Scientist: The target is small ribosomal subunit protein bS6 from an unclassified Candidatus Pelagibacter: MKLYEHTIITKPNLTKSQLEEVHNSLKSLIEKNSGKIIKIEEWGMLNFSQPIKKTKKGFYSHLKIECPGENILELEKNESINSSILRFLTVKVKKHDLESNYFTLKNPQEGLTNKTKDNETK

The starting design is an 85-residue minibinder: GEARYETEDYTYVLKDGILYVYDKNGNLLYEIDADEKGMDLSDDDELPTAGIERDPDDPDYLMLFLITRKPDPNPEMYIYEIPLN

The two are predicted to dock like this:
């Protein structure tokens, strides 16, 4: 078992259901061989400083993981062919920083407004 | 100020507009000037994650990636991808 920090950036126009499908498929790959997700940080919808695949923003999720290395290889292979994922980044760490709150909302439901602009972006 | 991100293989230190990358023994591997690479890095920037991977478009190259954050009250996140060779 090793410790990993995995960041994914998904297309800004995914529905909530589509995003959940992406996260569920990744969770399944991570949890093989007794792997586990230690923490999920939803960094939210953020603008890029430079466009990625001609996209100006994306939804950032950061996962702190404990799993065998082969789970990460399979995870990244799956992500590389997923058209909903713009970028992914994995690093191996000695320990997770579980005390930082850079991107965690005080109340996640307050950060998820009912979305006059999000609701209409197909 | 000084921001750090530690991985098993590398330690990344952002200080005075320069990103320093050390190996696990503390040897300096890379010294990357933000202005020379077109990165908008300030002394107060935070460094939530960083890593070095093989460039998917050119497997002979290593790519440094950074995700940085401008601090409160006006936070903003950036992702940079920088060839190392």

Where does it sit?

Colleague: Across the target's strands, reaching the helical residues Y102 and F103. Binder P48, F65, I67 and M77 cover a hydrophobic patch that includes target W43, L46, Y60 and L89. Binder E8 and E81 form salt bridges with target K92 and R87, respectively. All structures here are models, and every binding outcome is computed, not measured.

Scientist: What happens with F65Y+Y80E?

Colleague: Predicted affinity decreases sharply. Binder F65 rests on target L89, whereas tyrosine only grazes L89 and R87. Position 80 loses its faint contact with target S49, and the pose shifts. A hydroxyl may suit that greasy spot poorly, but either mutation could be responsible.

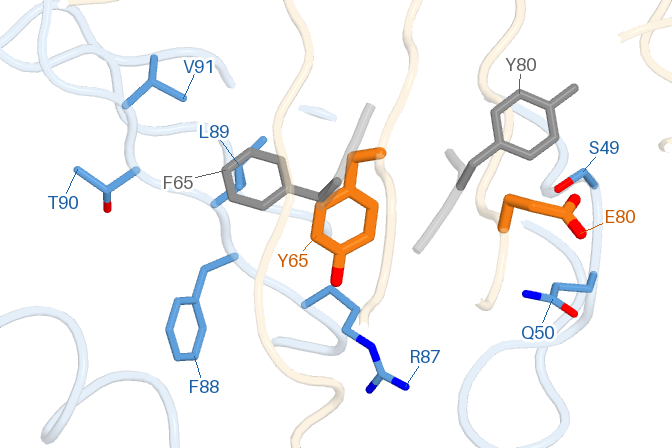
F65Y+Y80E near target S49, R87 and L89, with old side chains gray, new ones orange and target residues blue. These views use one predicted model apiece and draw its polar contacts as dashes; some don't hold up in repeat predictions, and the text doesn't count them.

Scientist: And E6K+G38E?

Colleague: It falls far behind the starting design in the prediction, with no reliable pose. Binder E6 only brushes target V93 and G38 has no lasting contact, so the contacts don't explain the loss.

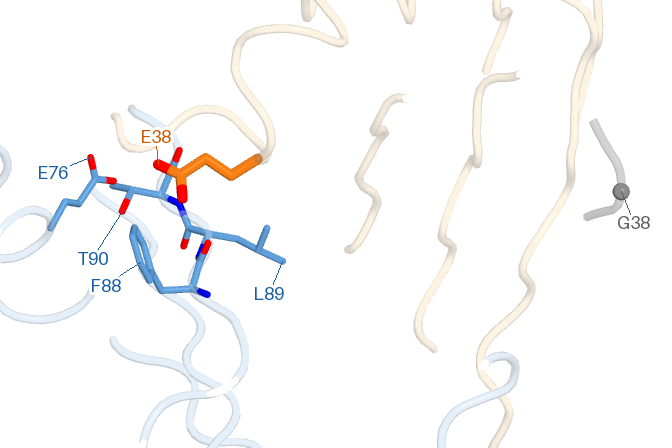
G38E laid onto the earlier pose, with target E76, F88, L89 and T90.

Scientist: How about T49I+R69H+E81D?

Colleague: It underperforms badly in silico and cannot be placed with confidence. Binder T49 lies at the edge of target W43, R69 hydrogen-bonds to the backbone of target Y102, and E81 pairs with target R87. The shorter histidine and aspartate may not reach those partners.

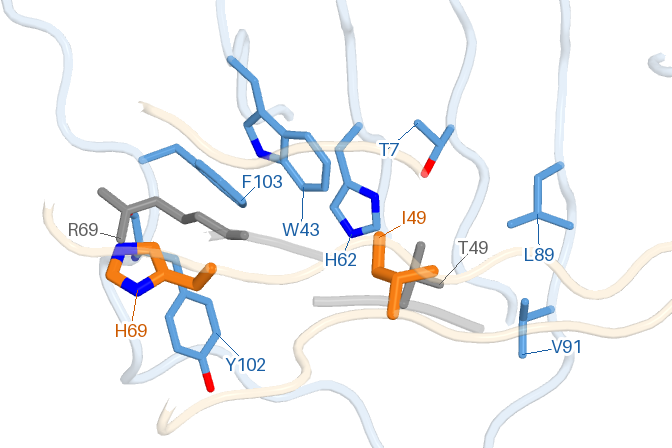
T49I and R69H with target W43, H62, Y102 and F103.

Scientist: What does E8G+M77Y do?

Colleague: Predicted affinity decreases steeply, and the pose is uncertain. Binder E8 holds target K92 through both backbone and side chain, while M77 nestles among target W43, L46, Y60 and F103. Glycine removes the charge and may loosen the loop, and tyrosine is less adaptable than methionine.

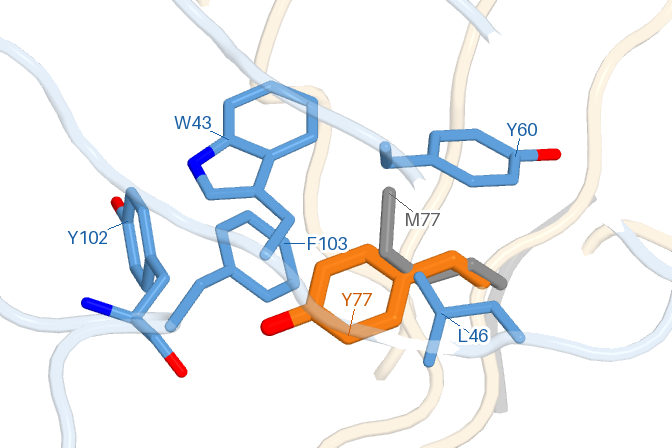
M77Y laid onto the earlier pose, among target W43, L46, Y60 and F103.

Scientist: And E8D+T49K?

Colleague: This comes out far behind in the prediction, also without a dependable pose. Aspartate keeps the charge but shortens the reach toward target K92. Lysine at binder 49 would bring a charge close to target W43 and V91, which could be costly.

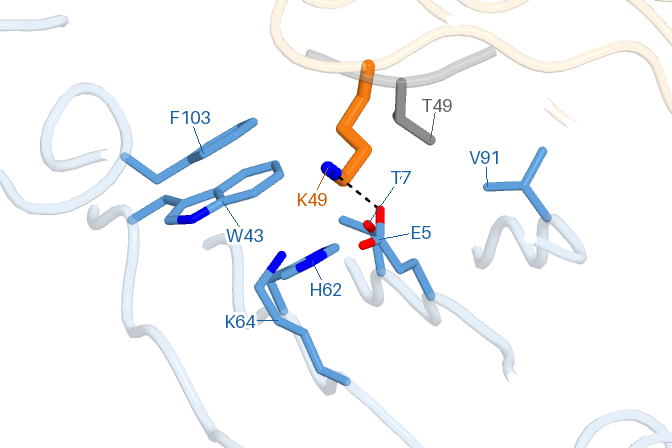
T49K with target T7, W43, H62 and V91.

Scientist: What about P48I+M77Y?

Colleague: It underperforms the starting design in silico. In a shifted pose, binder 48 keeps target W43 but trades F103 for Y102, and Y77 lacks methionine's contact with target Y60. Binder R69 also leaves target F103. New contacts with target R87 and F48 apparently don't compensate.

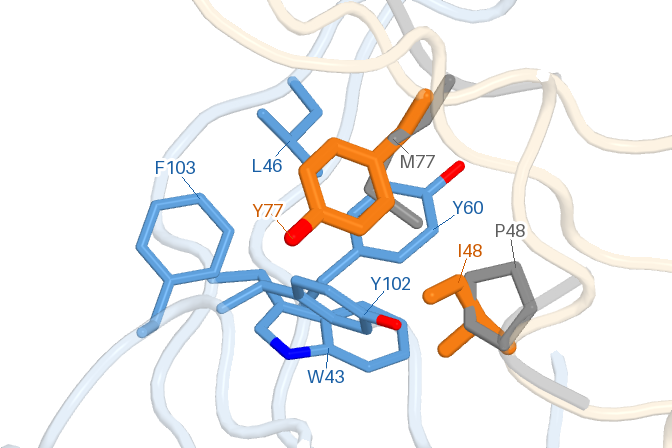
P48I+M77Y with target W43, L46, Y60, Y102 and F103.

Scientist: How does E53K+F65M fare?

Colleague: Predicted affinity increases, and this becomes the working design. Binder E53 sits near target E76, so lysine plausibly relieves repulsion between like charges, though it only skims target F88. M65 preserves the contact with target L89, and binder I79 now leans on target R87. The two mutations' shares can't be separated.

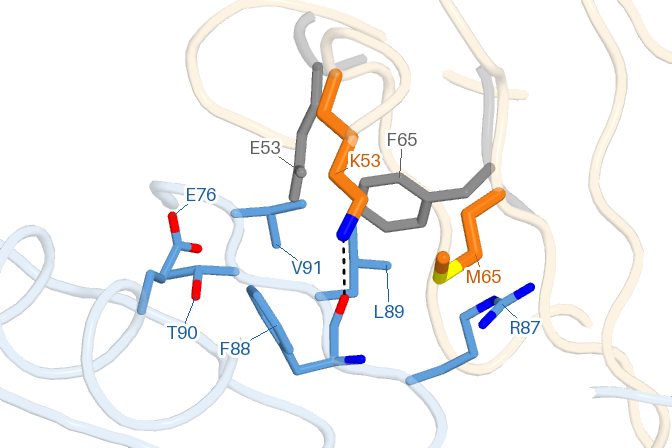
E53K+F65M with target E76, R87, F88 and L89.

Scientist: From there, K53Q+I79E?

Colleague: It comes out ahead in the prediction and takes over as the working design. Binder I79 lies against target I9 and R87. E79 instead meets target F48 and Y60 and forms backbone hydrogen bonds with N47 and S49, as paired strands do. That suggests a better-seated strand more than a benefit from charge. Binder Q53 touches the target only lightly, so a positive charge there seems unnecessary.

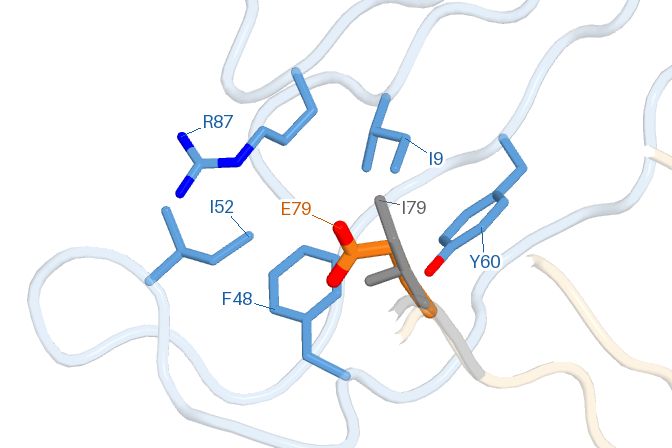
I79E with target I9, F48, Y60 and R87.

Scientist: What comes of E8G+I67M+E81D?

Colleague: Predicted affinity decreases greatly. The binder adopts a different pose, with G8 losing the hold on target K92 and D81 pairing with target K53 instead of R87. Binder 67 keeps target W43 but swaps Y60 for T7. Losing two separate anchors may be what lets the binder move.

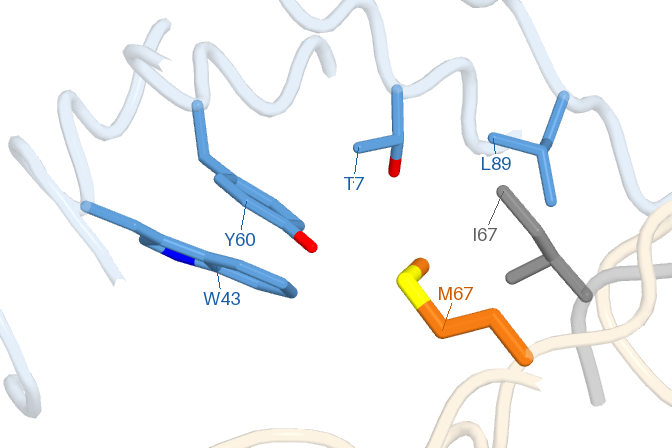
I67M with target T7, W43, Y60 and L89, the old binder laid onto the new pose.

Scientist: And A50V+E76L?

Colleague: It heavily underperforms the working design in silico. Binder V50, like alanine, hardly reaches target L89 and V91. L76 gains packing on target N47 and F48, but the pose shifts and binder M77 leaves target W43 and L46. The new contacts seem a poor trade for those.

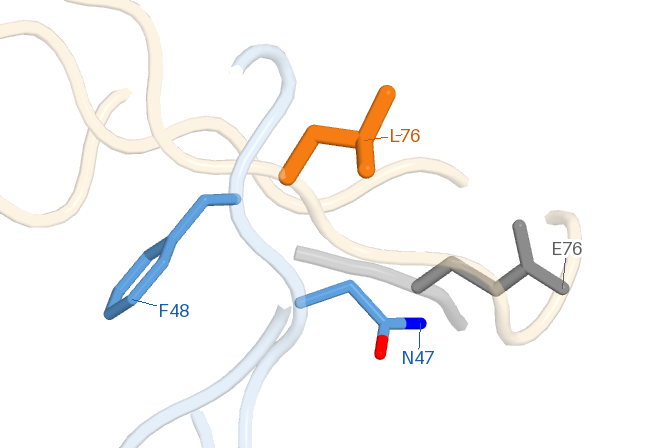
E76L with target N47 and F48, the old binder laid onto the new pose.

Scientist: What about T7D+E79F?

Colleague: The prediction puts it far behind. Binder F79 packs against target I9, F48, I52 and R87, yet loses the backbone-to-backbone pairing with N47 and S49, which may matter more. Binder D7 still touches target V91, now setting a charge against a hydrophobic side chain.

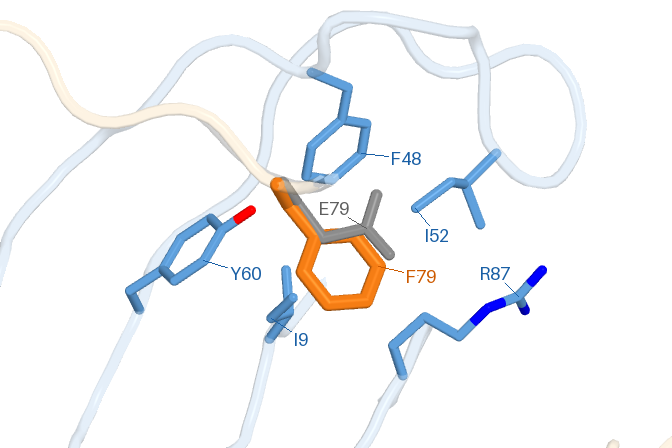
E79F with target I9, F48, I52 and R87.

Scientist: How does P48I+T68V+P75G do?

Colleague: It outperforms the working design in silico and replaces it. Binder I48 adds target Y60 to the W43 contact that proline makes. Binder 68 and 75 have no stable contact before or after, but glycine may let the loop relax, since nearby M77 gains a backbone hydrogen bond to target N47 and packing on Y60. Binder E8 loses its salt bridge. P48I also appears in an earlier losing variant, so it can't be credited alone.

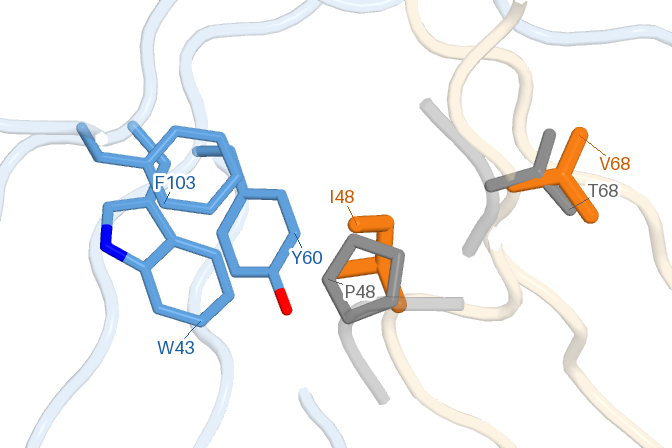
P48I and T68V with target W43, Y60 and F103.

Scientist: And E8S+E76D+M77I?

Colleague: Predicted affinity decreases by a wide margin. Binder S8 retains the backbone pairing with target K92, but D76 drops glutamate's hydrogen bond to target N47. I77 keeps only target L46, where methionine also reaches W43, G44 and Y60 and pairs with N47. A short, branched side chain probably can't span that patch.

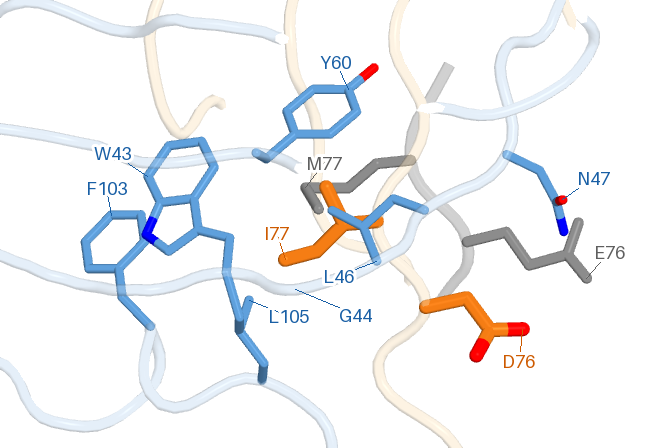
M77I and E76D with target W43, G44, L46, N47 and Y60.

Scientist: What does P73E+N74G+M77L give?

Colleague: It comes out about level in the prediction, so the working design stays. Binder 73 and 74 go from no steady contact to grazing target F103. In a shifted pose, L77 pairs with target N47 and S49 and rests on F48 and Y60, much as E79 does in the working design. The strand seems to slide while preserving its pairing.

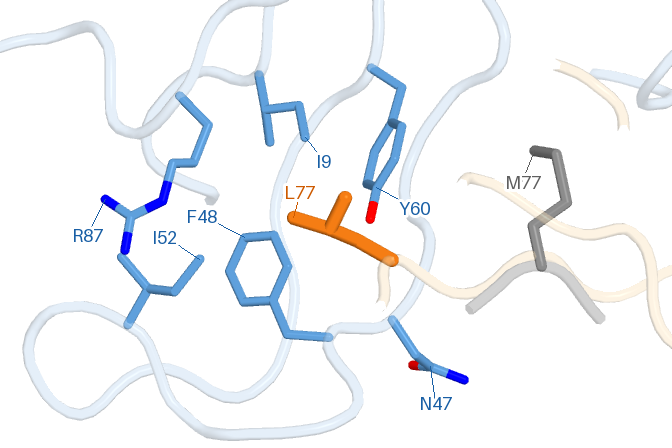
M77L with target N47, F48 and Y60, the old binder laid onto the new pose.

Scientist: And D9A+R69E+Y78W?

Colleague: Predicted affinity is essentially unchanged, and the mutations aren't kept. Binder W78 extends tyrosine's contact with target N47 to F48 and S49. Position 69 moves from brushing target Y102 and F103 to touching K106, and position 9 loses a marginal contact with target K92, while binder E8 regains its salt bridge. The extra contacts bring no net gain.

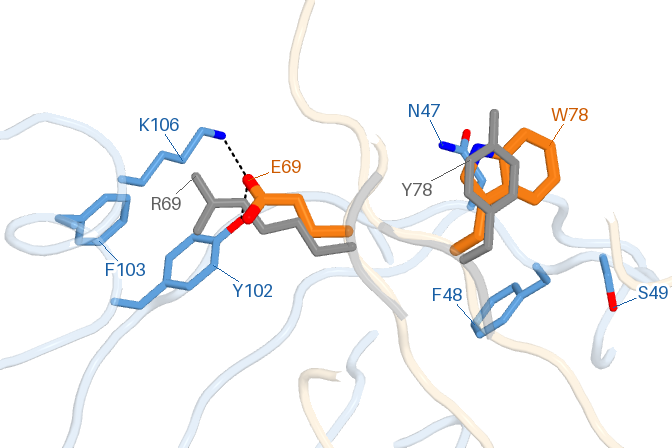
R69E and Y78W with target N47, F48, S49, F103 and K106.

Scientist: What about Y5V+G51Y?

Colleague: It underperforms severely in silico, leaving no trustworthy pose. Binder Y5 only grazes target E5 and V91, and G51 lies just off target L89. A tyrosine ring may not fit where glycine sits, though Y5V could contribute.

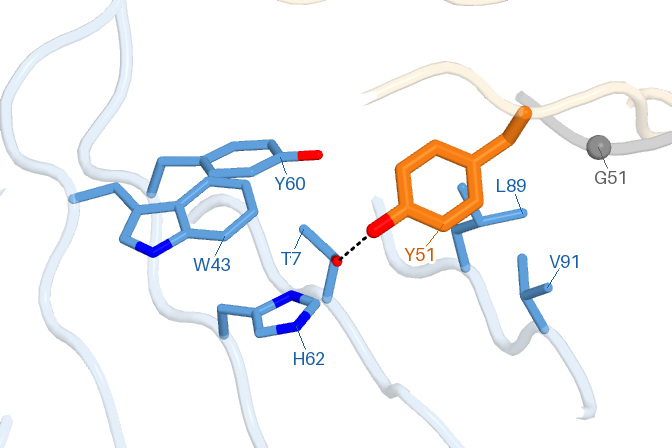
G51Y with target W43, Y60, L89 and V91.

Scientist: Which design is best overall?

Colleague: The working design carrying P48I+E53Q+F65M+T68V+P75G+I79E. It comes out far ahead of the start in the prediction, with a confidently modeled interface.

Its sequence is: GEARYETEDYTYVLKDGILYVYDKNGNLLYEIDADEKGMDLSDDDELITAGIQRDPDDPDYLMLMLIVRKPDPNGEMYEYEIPLN

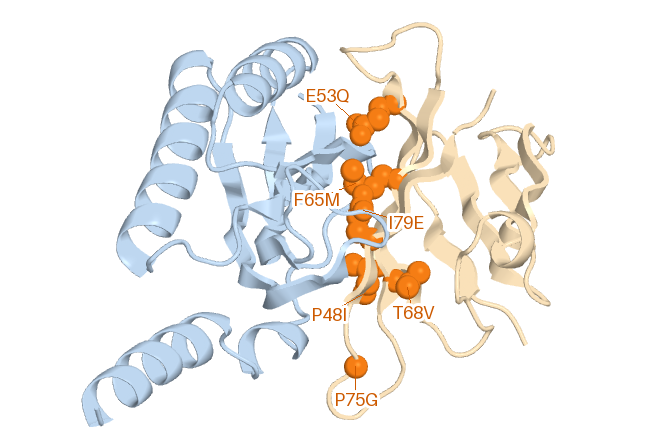
The final complex, with the target pale blue, the binder pale orange and side chains that differ from the start as orange spheres.

Scientist: So what does this target want from a binder?

Colleague: The predictions favor backbone pairing at two places: binder 77 and 79 along target N47 and S49, and binder 8 against target K92. Between them, they favor aliphatic side chains, with I48 on target W43 and Y60, I67 on L46 and Y60, M65 on R87 and L89, and a long, flexible M77 across W43, L46 and Y60. Leucine at 77 is tolerated in a shifted pose. Glutamates suit binder 8 and 79, along with 76 for target N47 and 81 for target R87.

They disfavor variants that shorten those glutamates, crowd binder 49 to 51, or put tyrosine at 65 or 77, isoleucine at 77 or phenylalanine at 79. An acid at binder 53, near target E76, also looks worth avoiding. Every mutation comes with others, so these preferences are inferences, but added packing is generally not predicted to pay when it displaces the backbone pairing or the hydrophobic center.